Scientist: The target is a YdhG-like domain-containing protein from Micrococcales: MTSTVDLYLDNLPDPWSRHTAEAVIIMIRESGALGEFIKWGSPYFSVNGRAVVKIHAAHDWIDVFFYRGSELRDPNELLGSEGKSSMRRVQIFRDQSVPDGVQDLIHQAIVHAERSGHSRDHE

The starting minibinder is: MKKTRREREREAFQRFLELYEEIDTSDEFDRELIKELLEVVKELSSRGYGAYRSYFKPYEEAIEAALQ

Colleague: Every structure and change in binding here is a prediction, not a measurement.

Scientist: Take D24W/Y52M/Y55L/P58M. In binder helix 1, D24 forms a salt bridge with target K54 and hydrogen bonds to K39 and Y67. In helix 3, Y52 and Y55 rest on target W61, Y55 hydrogen-bonds to target D63, and P58 grazes target A58. Is this mutant going to bind worse?

Colleague: Yes, worse, by prediction, with no reliable pose. Losing the salt bridge and the tyrosine hydroxyl may both matter. The starting design remains our reference.

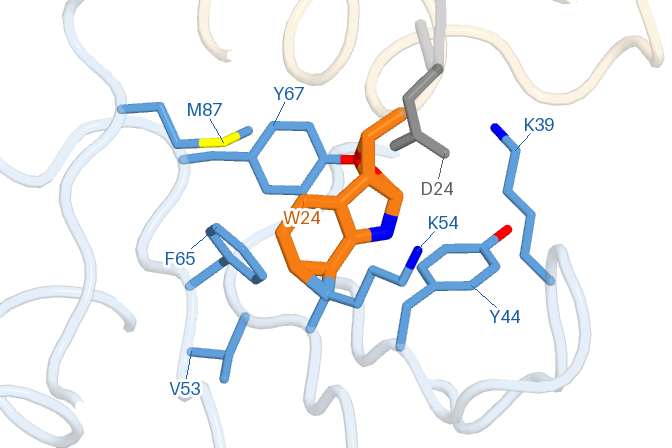
D24W near target K39, K54 and Y67, with the old side chain gray, the new one orange and target residues blue. These views use one predicted model apiece and draw its polar contacts as dashes; the text goes by what most predictions agree on, which may be fewer bonds.

Scientist: E21V/D24Q/A51F/Y59I changes D24 along with E21, which hydrogen-bonds to target S85 and S86. Binder A51 touches target W61, and Y59 meets target H56 and F65. Is it a gain or a loss, in your view?

Colleague: Seemingly a loss, and the model cannot place the binder confidently. Removing two carboxylates plausibly weakens helix 1's polar attachments.

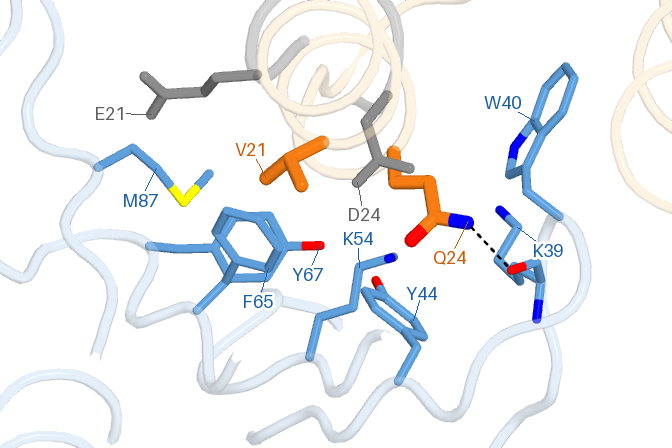
D24Q and E21V with target K39, K54, Y67 and M87.

Scientist: In L17V/S54D/Y59F, the old L17 lies against target F65 and M87, S54 hydrogen-bonds to target D60, and Y59 meets target H56 and F65. Up, down or flat for binding?

Colleague: Up, by a large predicted margin, so this becomes the reference. V17 keeps target M87, D54 touches target A58 and bonds to the H59 backbone, and F59 meets target W40, as does binder A66. More nonpolar cover for that tryptophan may help, though no replacement earns the credit alone.

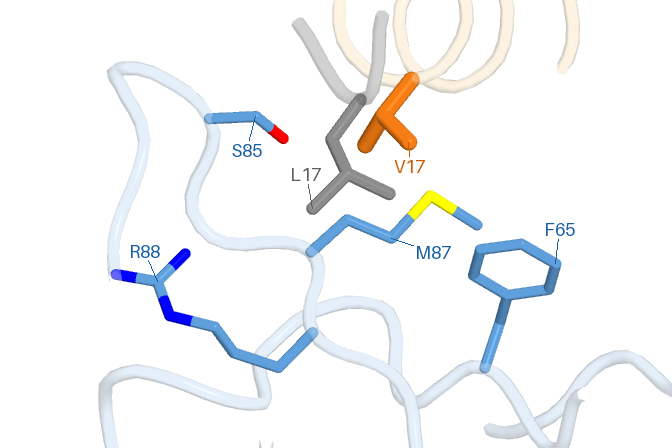
L17V beside target F65 and M87.

Scientist: Binder F13 leans on target R89, while D24 and T25 both contact target Y67. Does F13Y/D24M/T25S compromise recognition?

Colleague: Yes, predicted recognition suffers badly, and no dependable pose emerges. Methionine cannot pair with target K54 as aspartate does, which is one possible cause.

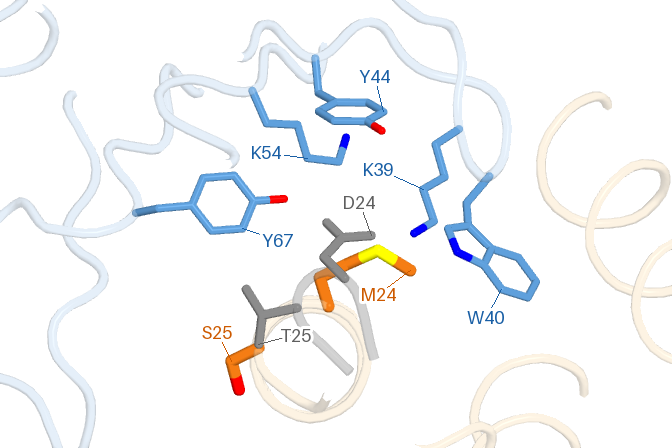
D24M and T25S near target K39, K54 and Y67.

Scientist: F13W/P58D/F59Y replaces residues touching target R89, G41 and W40, respectively. True or false: it no longer binds as well as the reference.

Colleague: True, it is expected to bind far less well. W13 adds target F65 and Y59 bonds to target K54, but D58 only brushes target W40, and binder Y20 loses its hydrogen bonds to target K54 and H56. An unpartnered charge near the tryptophan may be costly.

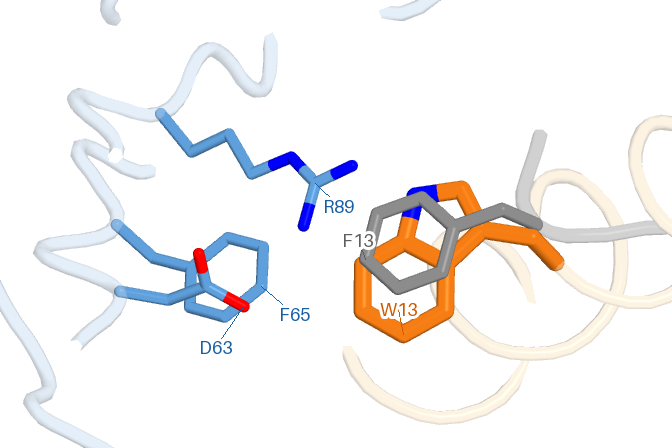
F13W with target D63, F65 and R89.

Scientist: R10Y/E18R/E21Y/D24K alters the polar pair E21 and D24, plus E18, which skims target K84 and S85, and R10, which has no steady partner. Does binding get worse or better?

Colleague: Much worse, the prediction says, with no settled pose. Removing three acids and adding positive charge probably suits a surface bearing target K39, K54 and K84 poorly.

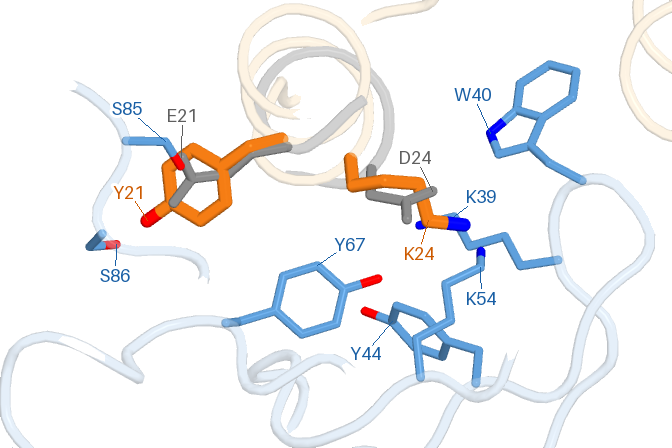
E21Y and D24K laid onto the reference pose, near target K39, K54, S85 and S86.

Scientist: F13M/F16L/D24M/D54Y revisits F13 and D24. Binder F16 hardly reaches target H56, and D54 bonds to the target H59 backbone. Will this mutant bind worse?

Colleague: Yes, far worse in the model, and its placement is uncertain. It gives up a carboxylate on each contacting helix, which could loosen both.

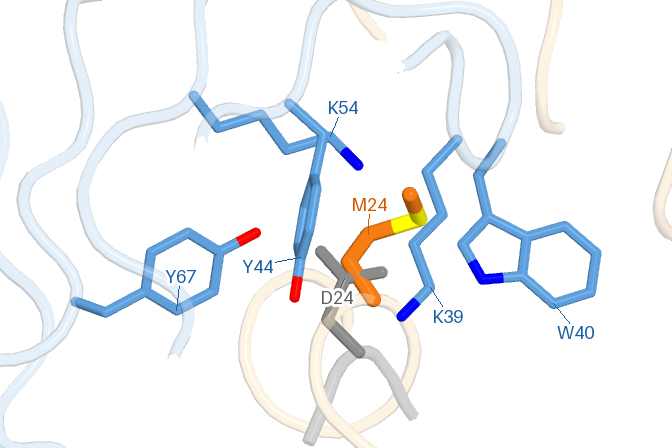
D24M laid onto the reference pose, near target K39, K54 and Y67.

Scientist: R10K/E21N/D24Y changes the unengaged R10, E21 at target S85 and S86, and D24 at target K54. Would you call it a gain or a loss?

Colleague: A large predicted loss, without a trustworthy pose. Both asparagine and tyrosine can hydrogen-bond, so the original charge or fit may be what counts.

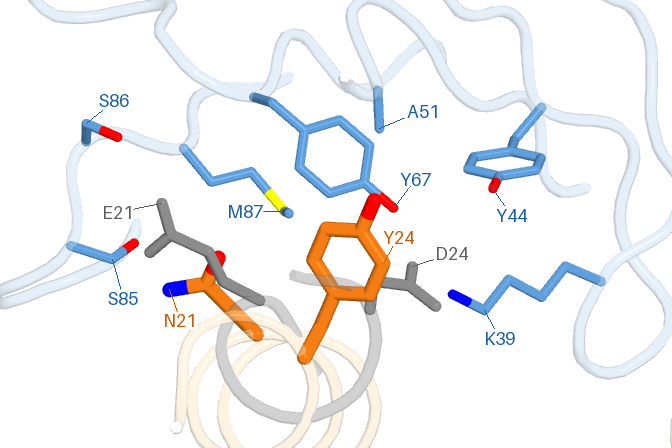
D24Y and E21N with target K39, Y67, S85 and S86.

Scientist: In Y20L/P58T/F59W/I63L, the old Y20 hydrogen-bonds to target K54 and H56, P58 sits on target G41, and F59 and I63 touch target W40. Up, down or flat?

Colleague: Down, as computed. L20 contacts target K54 and F65, T58 bonds to target H56, W59 lies on target K54 and H56, and L63 keeps target W40. Binder D54 loses its bond to target H59 and approaches target D60, so repulsion between acids may contribute.

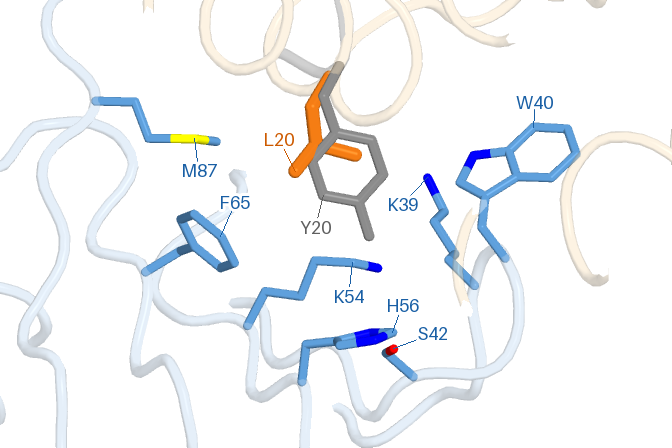
Y20L among target K54, H56 and F65.

Scientist: Binder A51 touches target W61, while A62 and A66 touch target W40. Does A51S/A62Q/A66I compromise recognition?

Colleague: Yes, modelled recognition is compromised. S51 gains a hydrogen bond to target D60, and Q62 and I66 stay on target W40. But binder D24 trades its salt bridge from target K54 to K39, and Y20 lets go of target H56. The larger side chains may shift the binder's seating.

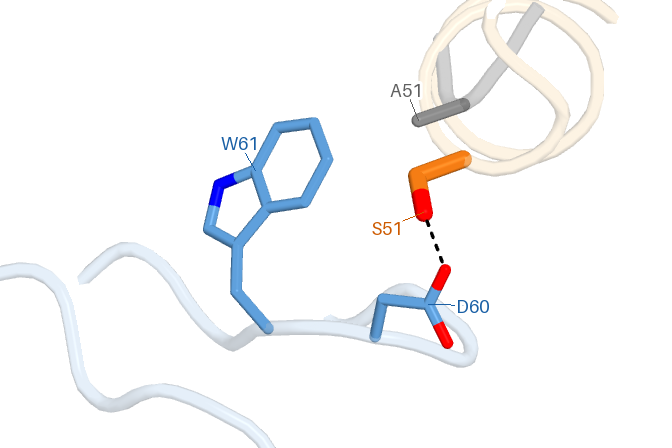
A51S beside target D60 and W61.

Scientist: R10N/E21A/D24E/A62S changes the free R10, E21 at the target serines, D24 at target K54, and A62 at target W40. True or false: it binds less well than the reference.

Colleague: True, far less well by prediction. A21 retains target M87 but loses the serine bonds, E24 pairs with target K39 instead of K54, and S62 bonds to the target G41 backbone. N10 stays free. Keeping the charge at 24 is apparently not enough, at least with E21 gone.

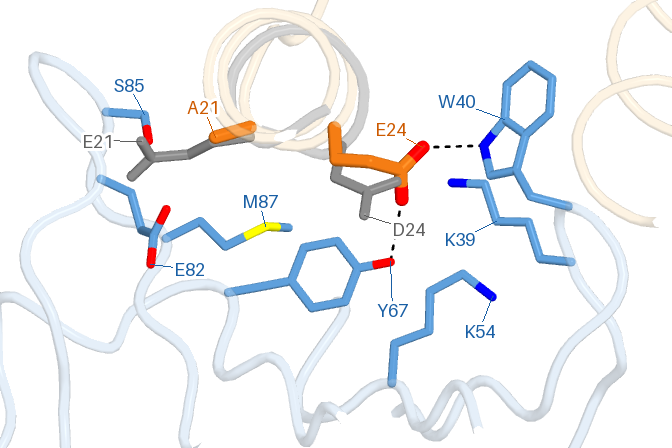
D24E and E21A near target K39, K54 and M87, with the old binder laid onto the new pose.

Scientist: In Q14K/I23V/I34V/Y52W, the old Q14 grazes target E82, I23 touches target W40, I34 just reaches it, and Y52 rests on target W61. Worse or better?

Colleague: Worse, most likely, going by the model. Both valines contact target W40, but K14 still only grazes target E82, and W52 finds no steady partner. That lost packing, along with binder D24's lost salt bridge to target K54, could explain it.

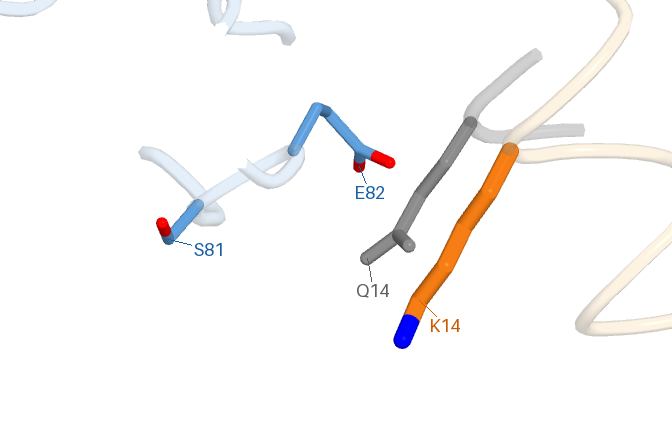
Q14K near target S81 and E82.

Scientist: E18R/Y20E/I23V/Y55P changes E18 near target K84, Y20 at target K54 and H56, and I23 at target W40. Binder Y55 nestles among target H56, A58, W61 and D63. Is it going to bind worse?

Colleague: Yes, the prediction is far worse, with no credible pose. Proline removes a well-connected ring and may also distort helix 3.

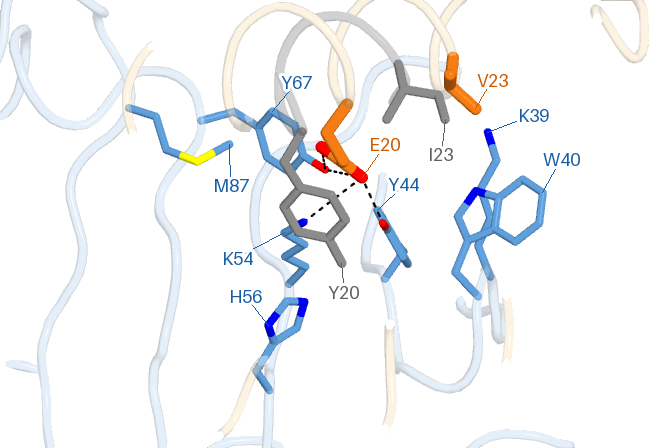
Y20E and I23V with target W40, K54 and H56.

Scientist: Y20L/P58T/F59Y replaces Y20 at target K54 and H56, P58 at target G41, and F59 at target W40. A gain or a loss, in your view?

Colleague: Seemingly neither; a predicted wash, so the reference stays. L20 keeps target K54, T58 keeps target G41, and Y59 touches target W40 and K54 while bonding to H56. Binder Y20 therefore looks replaceable. The earlier loss with Y20L/P58T points to W59, L63 or both.

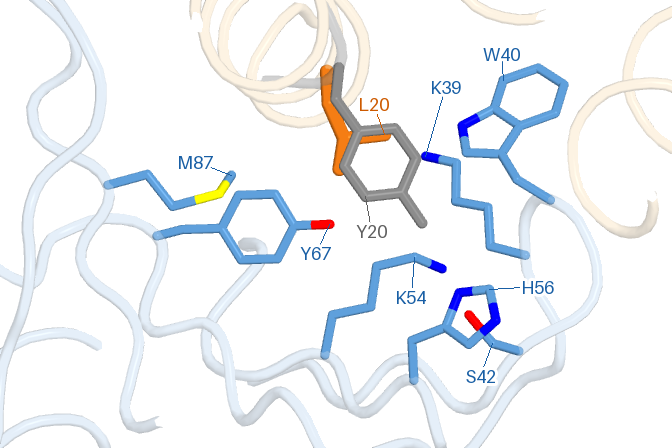
Y20L near target W40, K54 and H56.

Scientist: In F29M/Y55F/A62P/I63V, the old Y55 hydrogen-bonds to target D63, while A62, I63 and the loop residue F29 touch target W40. Up, down or flat?

Colleague: Sharply down in the prediction, with the pose unresolved. Phenylalanine lacks the bonding hydroxyl, but a helical proline or thinner packing around target W40 could equally be responsible.

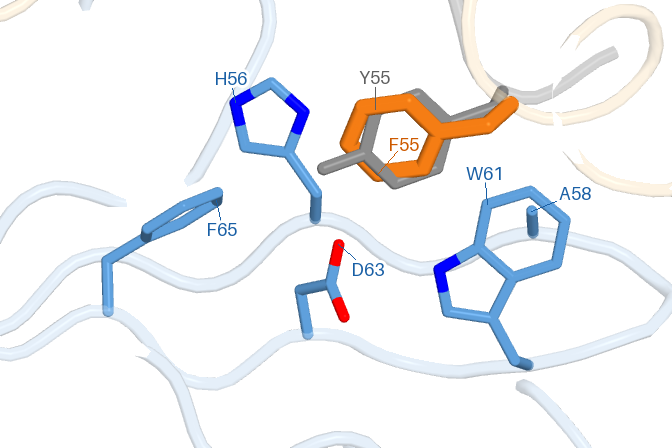
Y55F laid onto the reference pose, among target H56, W61 and D63.

Scientist: Binder Y52 and Y55 contact target W61, D54 bonds to target H59, and F59 meets target W40. Does Y52M/D54I/Y55S/F59V compromise recognition?

Colleague: Yes, severely, according to the model, which finds no convincing pose. Stripping three aromatic rings from helix 3 probably removes much of its packing surface.

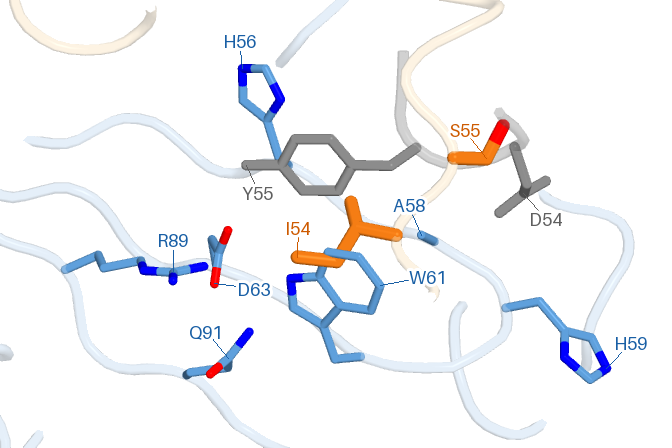
Y55S and D54I laid onto the reference pose, near target H59, W61 and D63.

Scientist: R10K/F13Y/D54E/P58D changes the unpartnered R10, F13 at target R89, D54 at target H59, and P58 at target G41. True or false: it falls short of the reference.

Colleague: True, predicted binding is far weaker, and there is no firm pose to explain why. F13Y and P58D each appear in an earlier losing mutant, but neither is tested alone.

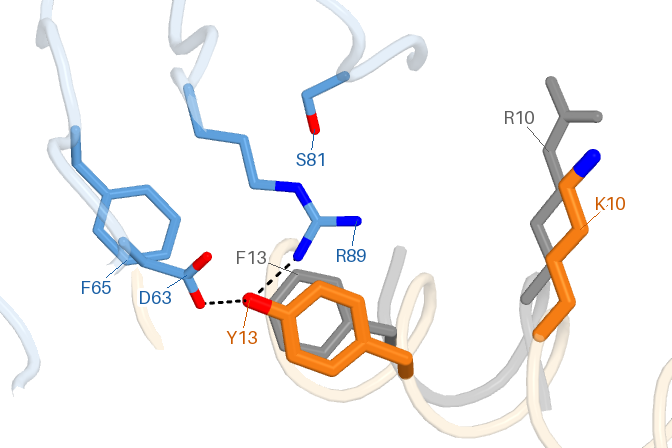
F13Y and R10K with target F65, S81 and R89.

Scientist: In R6E/Y20L/L37W/A62L, neither R6 nor helix 2's L37 has a steady target contact. Y20 bonds to target K54 and H56, and A62 touches target W40. Does binding get worse or better?

Colleague: Far better, the model predicts, making this the new reference. W37 and L62 both press against target W40, L20 lies on target K54 and F65, and E6 stays unengaged. Binder Y55 gains a backbone hydrogen bond to target H56. Enclosing the target tryptophan more fully is a plausible reason, though the four replacements arrive together.

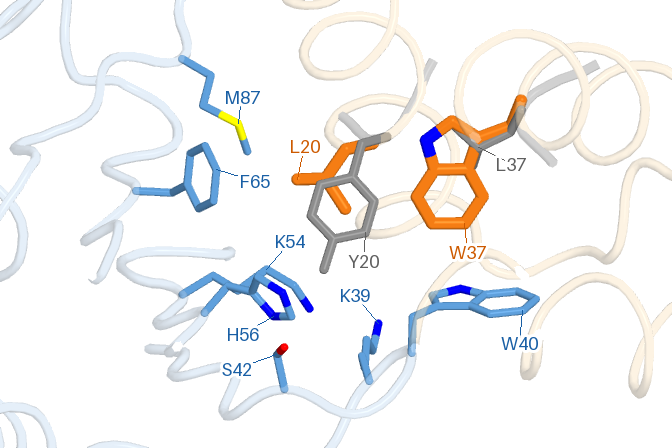
Y20L and L37W with target W40, K54 and F65.

Scientist: Which design comes out best overall?

Colleague: That one, predicted to bind far better than the start, with a confidently modelled interface. It carries R6E/L17V/Y20L/L37W/S54D/Y59F/A62L: MKKTREEREREAFQRFVELLEEIDTSDEFDRELIKEWLEVVKELSSRGYGAYRDYFKPFEELIEAALQ

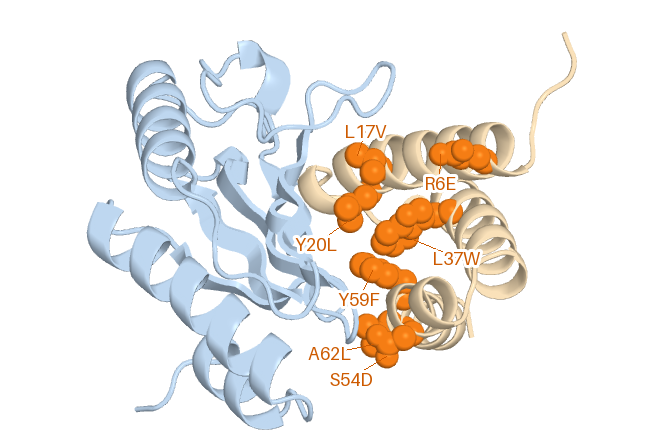
The final complex, with the target pale blue, the binder pale orange and side chains that differ from the start as orange spheres.

Scientist: What does this target want from a binder?

Colleague: The predictions favor a nonpolar enclosure for target W40, built from binder I23, I34, W37, F59, L62, I63 and A66. On helix 1, they favor a short acid at 24 for target K54 and Y67, glutamate at 21 for target S85 and S86, and phenylalanine at 13 against target R89. Aliphatic residues at 17 and 20 suit target M87 and F65. On helix 3, they favor tyrosines at 52 and 55 on target W61, the latter also bonding to target D63, and aspartate at 54 by the target H59 backbone.

They disfavor mutants that replace binder D24 or Y55, put aspartate at 58, or add prolines to helix 3. Since every mutant combines several replacements, each of these preferences remains an inference.